The target is probable plastid-lipid-associated protein 11, chloroplastic (PAP11), from Arabidopsis thaliana.

Target sequence: CSIFANPAQRAKRKLLELISEEDRGLRTQKDPKKRDEIVNAIESMTVIGRSSITTDDSLSATWRLLWTTEKEQLFIIEKAGLFGTTAGDVLQVIDVNKRILNNVITFPPDGVFFVRSDIDIASPQRVNFRFNSAVLRGKNWELPLPPFGKGWFENVYMDGEIRVAKDIRGDYLIVDRAPYNWTESFV

Starting minibinder sequence: SPEEKLEEALEKLLEEWMRLAEASMKETDPLEKAKALLRIAKALARIAVYEDRAGNYQEALKLYFNAIWALFRALFELELALRQETDPSRREQLERLIKELEDKIGEYHERAYQLQEKLN

Predicted complex (target, then binder):
């Protein structure tokens, strides 16, 4: 009862193997050759995902960071120790019907930093976003922070397990569907 | 009143920070971003200390964390600037400033933690 992996599944497996030991991208920042290998694998996924609609209801999920080139996000992950903690799961929480995106960085056991955004679907694969507010939250307190920014990202590949995206700054993002739902319901 | 002038100064600082945040979507020099963020962070921290001394712990806490976040953003930009810098003397200056900012973040974080306990 074995089944040959099709070319798309082989390309996906290669991508996931390439990023598996990259510490969500922290190691990749120091290795241009590895980055090029991963970007080439992303281009393979882009070809596979071409013409698919990646902005339908299946985009609504809690997405968990596997790998990125986005420098500020990686900096926050790397420097969590300055606050006596470590960065836990890093998330994108998307609800297409409500037109919202929360970018979330968790700091166990009770800390979270998240940015609320409005989104709109610009094309079959492109999502525009605009940041509305940002919040730093601890166990029994919550602090609003200045929001900033707007942009877009394109989901160049999406299936029942992972999503691969490129953004306006030329950064890449690879996420999987978390086995849980994150909500900001606290207070 | 002195309190009204302080509130006006805080509003100006927050507006400046929002403009800087918008500018971060554009390519700008990391060192210039860091300098602006440091000025904002120092101003927020001074106001935080004033509120702290006045017993306004909720406001002080908010200001300390905003200062910490501005410092953290400045730290990010300084590390980008350091990666681009090749002059040994300028690299050493940046490294000293980075260390100083890390120490300040720790200092303000400790005070913020103490204030959280007072408010519980």
């Amino acid at each position: 009862c074995s089944i040959f992996a099709n070319p798309a599944q082989r390309a996906k497996r290669k991508l996931l193997e390439l990023i598996s030991e990259e510490d969500r991208g922290l190691r990749t920042q120091k290795d241009p050759k590895k980055r090029d290998e991963i970007v080439n694998a992303i281009e393979s996924m882009t070809v596979i995902g071409r013409s698919s609609i990646t902005t339908d209801d299946s985009l609504s999920a809690t997405w968990r960071l596997l790998w990125t080139t986005e420098k500020e996000q990686l900096f926050i992950i790397e420097k969590a120790g300055l606050f006596g903690t470590t960065a836990g799961d890093v998330l994108q929480v998307i609800d297409v019907n409500k037109r919202i995106l929360n970018n979330v960085i968790t700091f166990p056991p009770d800390g979270v930093f998240f940015v609320r955004s409005d989104i709109d679907i610009a094309s079959p694969q492109r999502v525009n976003f605009r940041f509305n507010s940002a919040v730093l939250r601890g166990k029994n307190w919550e602090l609003p922070l200045p929001p900033f920014g707007k942009g877009w990202f394109e989901n160049v590949y999406m299936d029942g397990e992972i999503r691969v995206a490129k953004d306006i700054r030329g950064d890449y993002l690879i996420v999987d569907r978390a086995p849980y739902n994150w909500t900001e319901s606290f207070v | 009143s002195p309190e009204e002038k302080l509130e006006e100064a805080l509003e100006k600082l927050l507006e400046e920070w929002m403009r800087l945040a918008e500018a971060s979507m554009k390519e700008t020099d990391p060192l210039e971003k860091a300098k602006a963020l440091l000025r904002i962070a120092k101003a927020l921290a001074r106001i935080a200390v004033y509120e702290d001394r006045a017993g306004n712990y909720q406001e002080a806490l908010k200001l300390y964390f905003n200062a910490i976040w501005a410092l953290f953003r400045a730290l990010f930009e300084l590390e980008l600037a350091l990666r681009q810098e090749t002059d040994p003397s300028r690299r050493e200056q940046l490294e000293r400033l980075i260390k100083e900012l890390e120490d300040k973040i720790g200092e303000y974080h400790e005070r913020a933690y103490q204030l959280q306990e007072k408010l519980n």

All structures and binding effects described here are computed predictions, not measurements.

## Mutant 1: Q116M

Q116M leaves the ranking essentially unchanged and is not kept. On binder helix 4, Gln116 only grazes the target's Trp141, whereas methionine rests against the ring. Elsewhere, binder Glu79 comes near the like-charged target Glu78, which may offset any benefit.

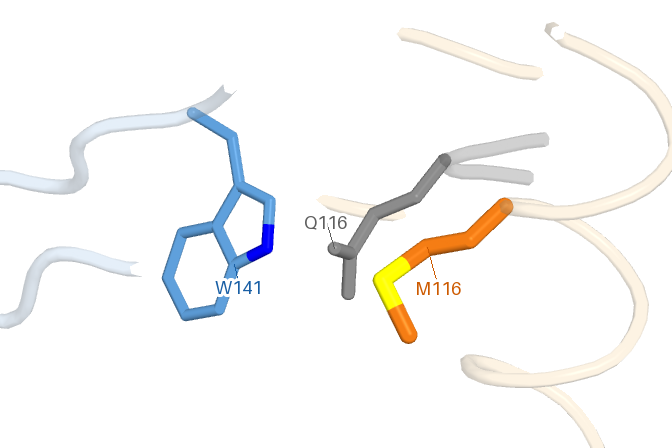
Q116M beside target Trp141, with the old side chain in gray, the new one in orange and target residues in blue. These views use one predicted model apiece and draw its polar contacts as dashes; the description keeps to bonds found in a majority of the models.

## Mutant 2: S24I

S24I ranks higher and becomes the best design so far. Ser24, on binder helix 1, makes a backbone hydrogen bond to target Arg169, while isoleucine has no lasting target contact. The benefit may be indirect: binder Met18 and Ala21 gain contacts along the target's Pro144–Pro146 stretch, as binder Met25 leaves target Gly149 and Lys150.

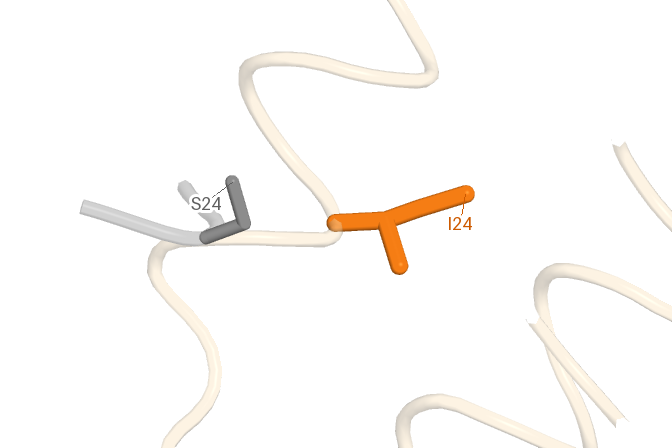
S24I, with the old binder overlaid on the new pose and no target residue close enough to draw.

## Mutant 3: K62I/R73I

The predicted effect of K62I/R73I is negative, and the pair is dropped. On binder helix 3, Ile62 sits more closely against target Leu143 than lysine does. Binder Ile73 keeps arginine's contact with target Phe148 but forfeits its salt bridge to target Glu72. That lost charge pair is a plausible cause, though neither mutation is tested alone.

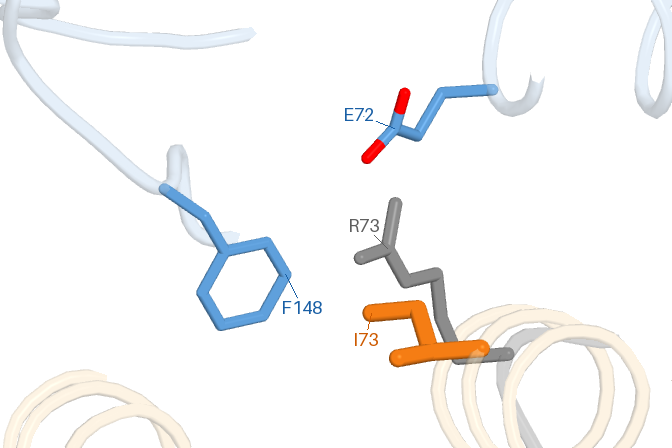
R73I with target Glu72 and Phe148.

## Mutant 4: W17M/K62A

W17M/K62A underperforms in silico by a wide margin and is set aside. Trp17, on binder helix 1, lies against target Pro146, a contact methionine does not sustain, and neighboring Met18 also loses its hold on target Pro144, Leu145 and Pro146. Binder position 62 only brushes target Leu143 as either lysine or alanine. Aromatic faces pair well with proline, so the missing ring is the likelier explanation.

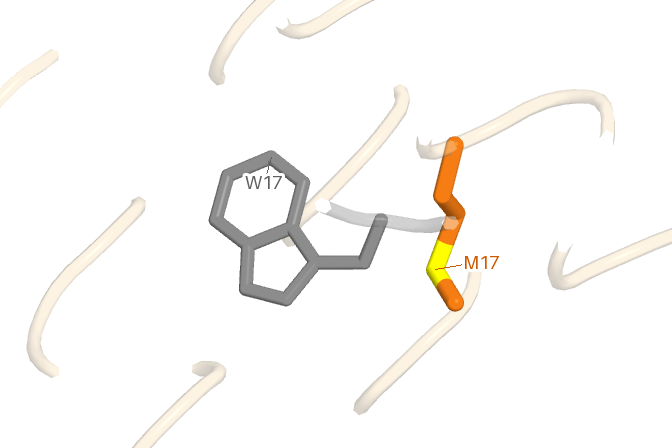
W17M, with the old binder superimposed on the new pose and no target residue near enough to show.

## Mutant 5: K62A/R83E

K62A/R83E is expected to help slightly, and both mutations carry forward. On binder helix 3, Arg83 places a positive charge near target Lys71, and glutamate turns that pairing into a salt bridge. Binder Ala62 remains at the fringe of target Leu143. The charge reversal could explain the small gain, but its effect is not isolated.

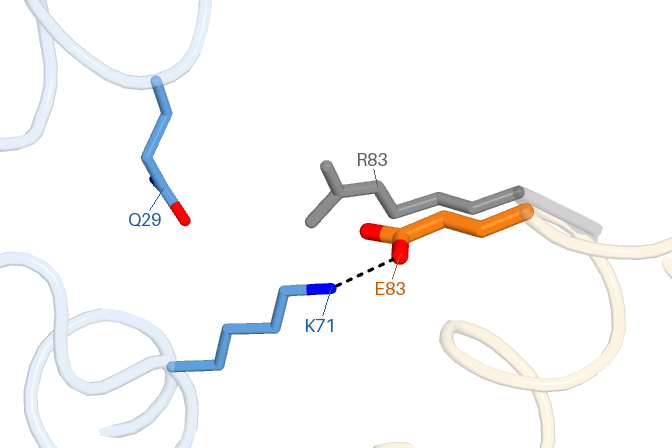
R83E with target Gln29 and Lys71.

## Mutant 6: M25V/F65I

M25V/F65I ranks about level with the best design so far and is not adopted. On binder helix 1, Met25 rests on target Phe148, which the shorter valine only skims. On helix 3, Ile65 preserves phenylalanine's contacts with target Trp141 and Leu143 but misses Leu136. A new salt bridge between binder Glu22 and target Arg130 may help compensate.

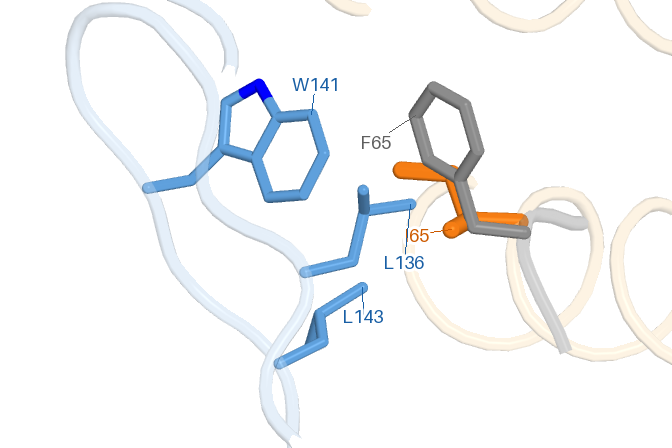
F65I with target Leu136, Trp141 and Leu143.

## Mutant 7: F72Q

F72Q ranks far lower and is discarded. Phe72, on binder helix 3, nestles among the target's helical residues Phe75, Ile76, Lys79 and Phe83. Glutamine holds none of these contacts, and the binder adopts a different pose. This single mutation suggests that a large nonpolar side chain here anchors the interface.

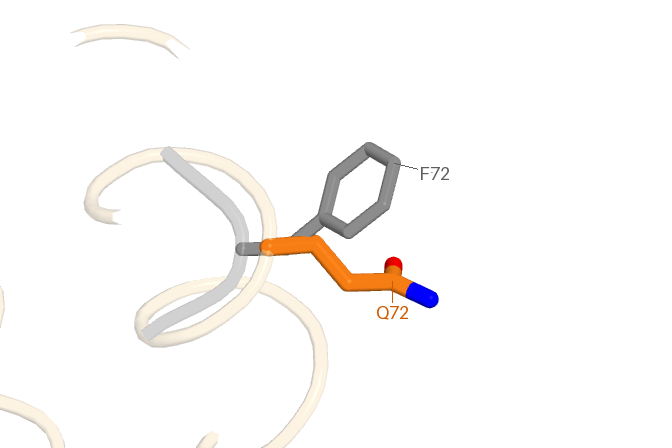
F72Q, with the old binder overlaid on the new pose and no target residue within drawing range.

## Mutant 8: W17M/Q116P

For W17M/Q116P the predicted effect is strongly negative, so neither mutation is retained. Binder Met17 again fails to hold target Pro146, and binder Met18 again loses the target's Pro144–Pro146 stretch. Binder Pro116 scarcely reaches target Trp141, against which glutamine sits in the best design so far. Proline may also disturb helix 4, so either mutation could contribute.

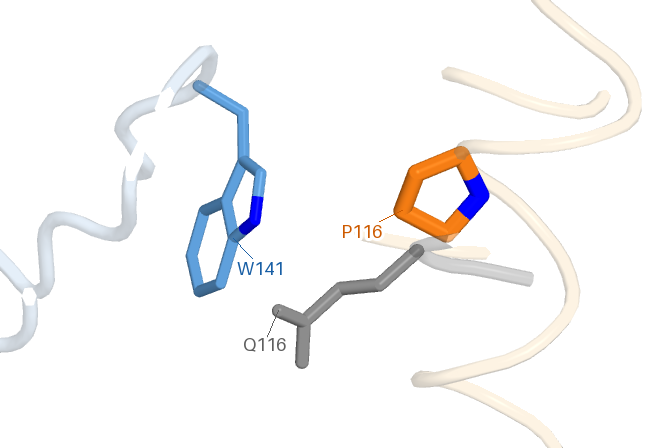
Q116P with target Trp141.

## Mutant 9: E102M/Q116E

E102M/Q116E is expected to make little difference and is left out. Both mutations lie on binder helix 4. Met102 gives up glutamate's salt bridge to target Lys79 and most of its contact with target Leu82, while Glu116 stays against target Trp141 and adds a hydrogen bond to it. The loss and gain may cancel, or both may be minor.

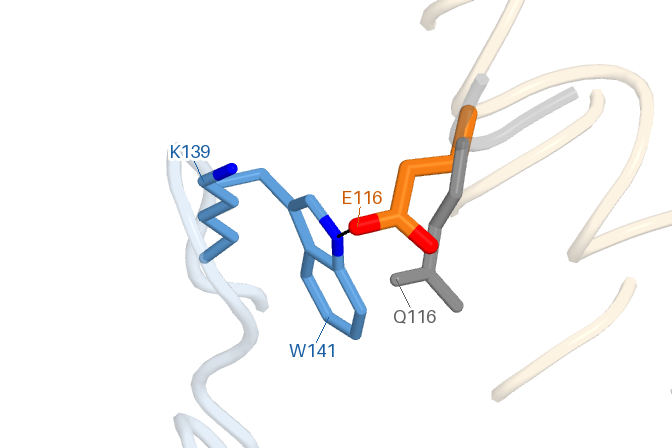
Q116E with target Lys139 and Trp141.

## Mutant 10: W69H/N120S

The predicted effect of W69H/N120S is roughly neutral, and the best design so far stands. On binder helix 3, Trp69 contacts target Phe113, Leu145, Pro146 and Phe148. The smaller histidine retains Leu145 and Phe148 and hydrogen-bonds to the Pro146 backbone, perhaps making up for the reduced packing. At the binder's C-terminus, Ser120 lacks asparagine's hydrogen bond to target Asn140.

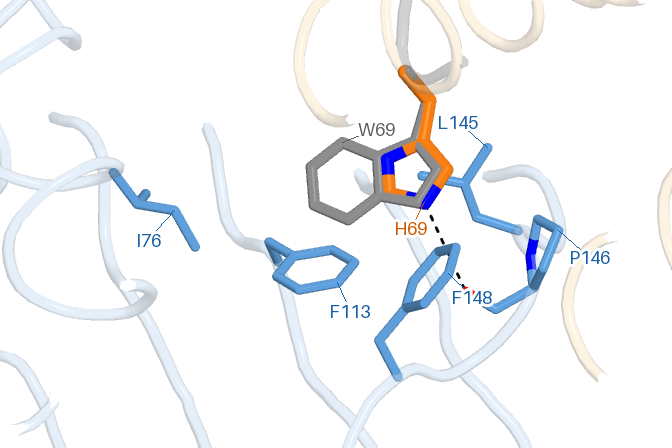
W69H with target Ile76, Phe113, Leu145, Pro146 and Phe148.

## Mutant 11: M18W/W69Y

M18W/W69Y outperforms the best design so far in silico and takes its place. Binder Tyr69 keeps all of tryptophan's packing partners and adds a hydrogen bond to the backbone of target Pro146. Binder Trp18 covers target Pro144, Leu145 and Pro146 as methionine does, but with a broad aromatic face. Binder Trp17, Ala21 and Ile24 also meet target Phe148, while binder Met25 leaves it. A closer fit around this target segment probably underlies the gain, which cannot be assigned to either mutation alone.

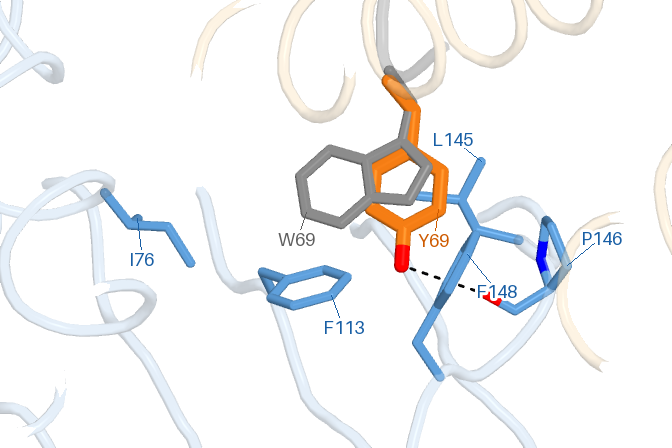
W69Y with target Ile76, Phe113, Leu145, Pro146 and Phe148.

## Mutant 12: W17Y

W17Y is expected to hurt, so tryptophan stays. Binder Tyr17 still lies on target Pro146, but both it and binder Ile24 lose target Phe148. Together with the methionine mutants, this suggests that the position favors tryptophan's full breadth, which a smaller ring only partly supplies.

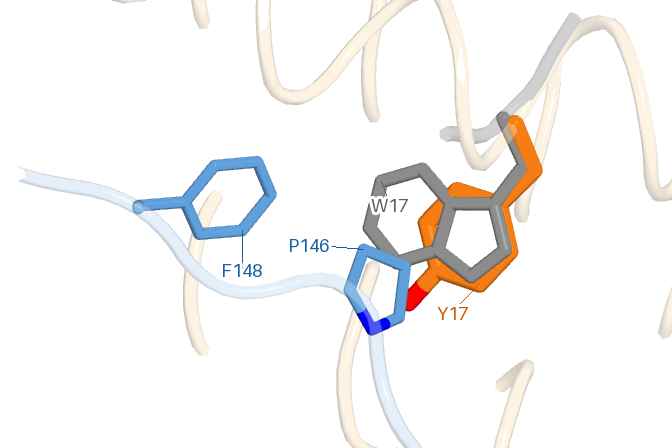
W17Y with target Pro146 and Phe148.

## Mutant 13: A21W/Q116V

With A21W/Q116V the ranking hardly moves, and the pair is not carried forward. Despite its bulk, Trp21 on binder helix 1 keeps alanine's contact with target Pro146 but not with Phe148. Binder Val116 stays on target Trp141 without the hydrogen bond glutamine makes in the best design so far. New contacts, such as binder Leu14 against target Pro144, may balance these losses.

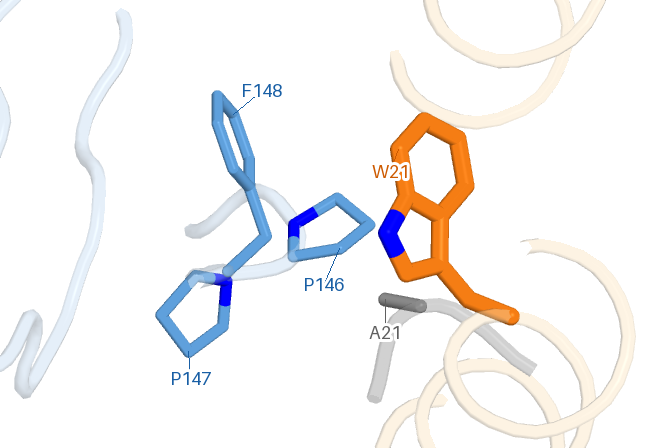
A21W with target Pro146, Pro147 and Phe148.

## Mutant 14: F65W/L75F

F65W/L75F ranks slightly higher, and both mutations are kept. On binder helix 3, Trp65 retains target Leu136, Trp141 and Leu143 and reaches across to target Phe83. Binder Phe75 extends leucine's contact with the target's own Phe75 to target Lys79 and Leu82. Binder Glu102 loses its contacts with those same residues, including the salt bridge, which may limit the benefit of the larger rings.

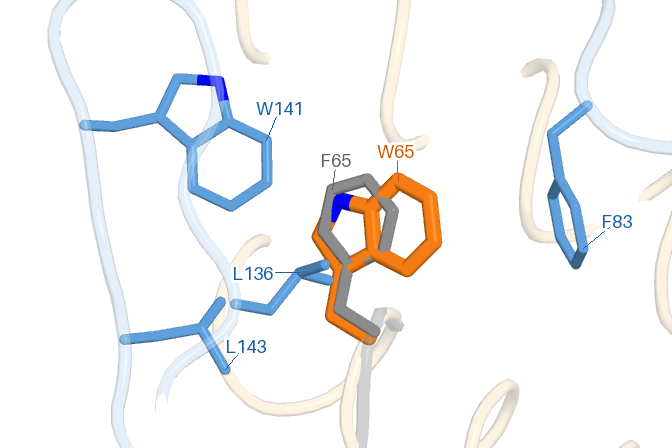
F65W with target Phe83, Leu136, Trp141 and Leu143.

## The best design and what the target favors

The best design overall carries M18W/S24I/K62A/F65W/W69Y/L75F/R83E. It ranks far higher than the start, and its interface is predicted with confidence.

Final sequence: SPEEKLEEALEKLLEEWWRLAEAIMKETDPLEKAKALLRIAKALARIAVYEDRAGNYQEALALYWNAIYALFRAFFELELALEQETDPSRREQLERLIKELEDKIGEYHERAYQLQEKLN

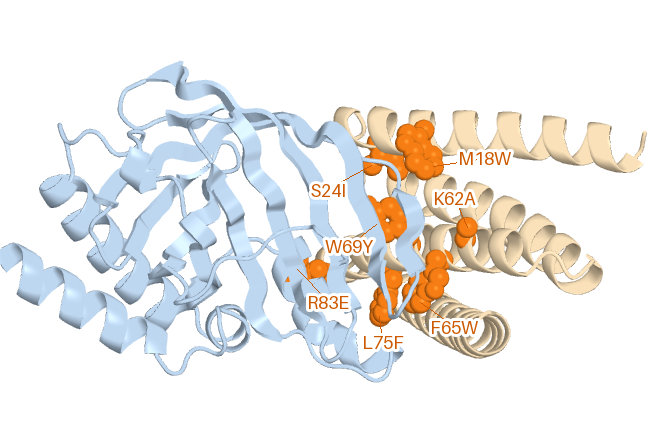
The whole final complex, with the target in pale blue, the binder in pale orange and side chains that differ from the start as orange spheres.

The predictions favor aromatic coverage of two neighboring target surfaces. The helical patch around target Phe75 and Phe83 takes binder Phe72 as its apparent anchor, supported by binder Ile68, Phe75, Phe76, Ile105 and His109. The target segment from Trp141 to Phe148 favors tryptophan at binder position 17. Tryptophans at binder positions 18 and 65 and a tyrosine at 69 also suit it, though that evidence comes from paired mutations.

Around this core, the predictions favor complementary charges, with binder Arg73 facing target Glu72 and binder Glu83 facing target Lys71, again on evidence from double mutants. Isoleucine is preferred over serine at binder position 24, even without a consistent target contact.

Binder position 116 appears tolerant of methionine, glutamate or valine, while proline remains suspect. The changes the predictions most clearly disfavor are a smaller side chain at binder position 17 and a polar one such as glutamine at 72.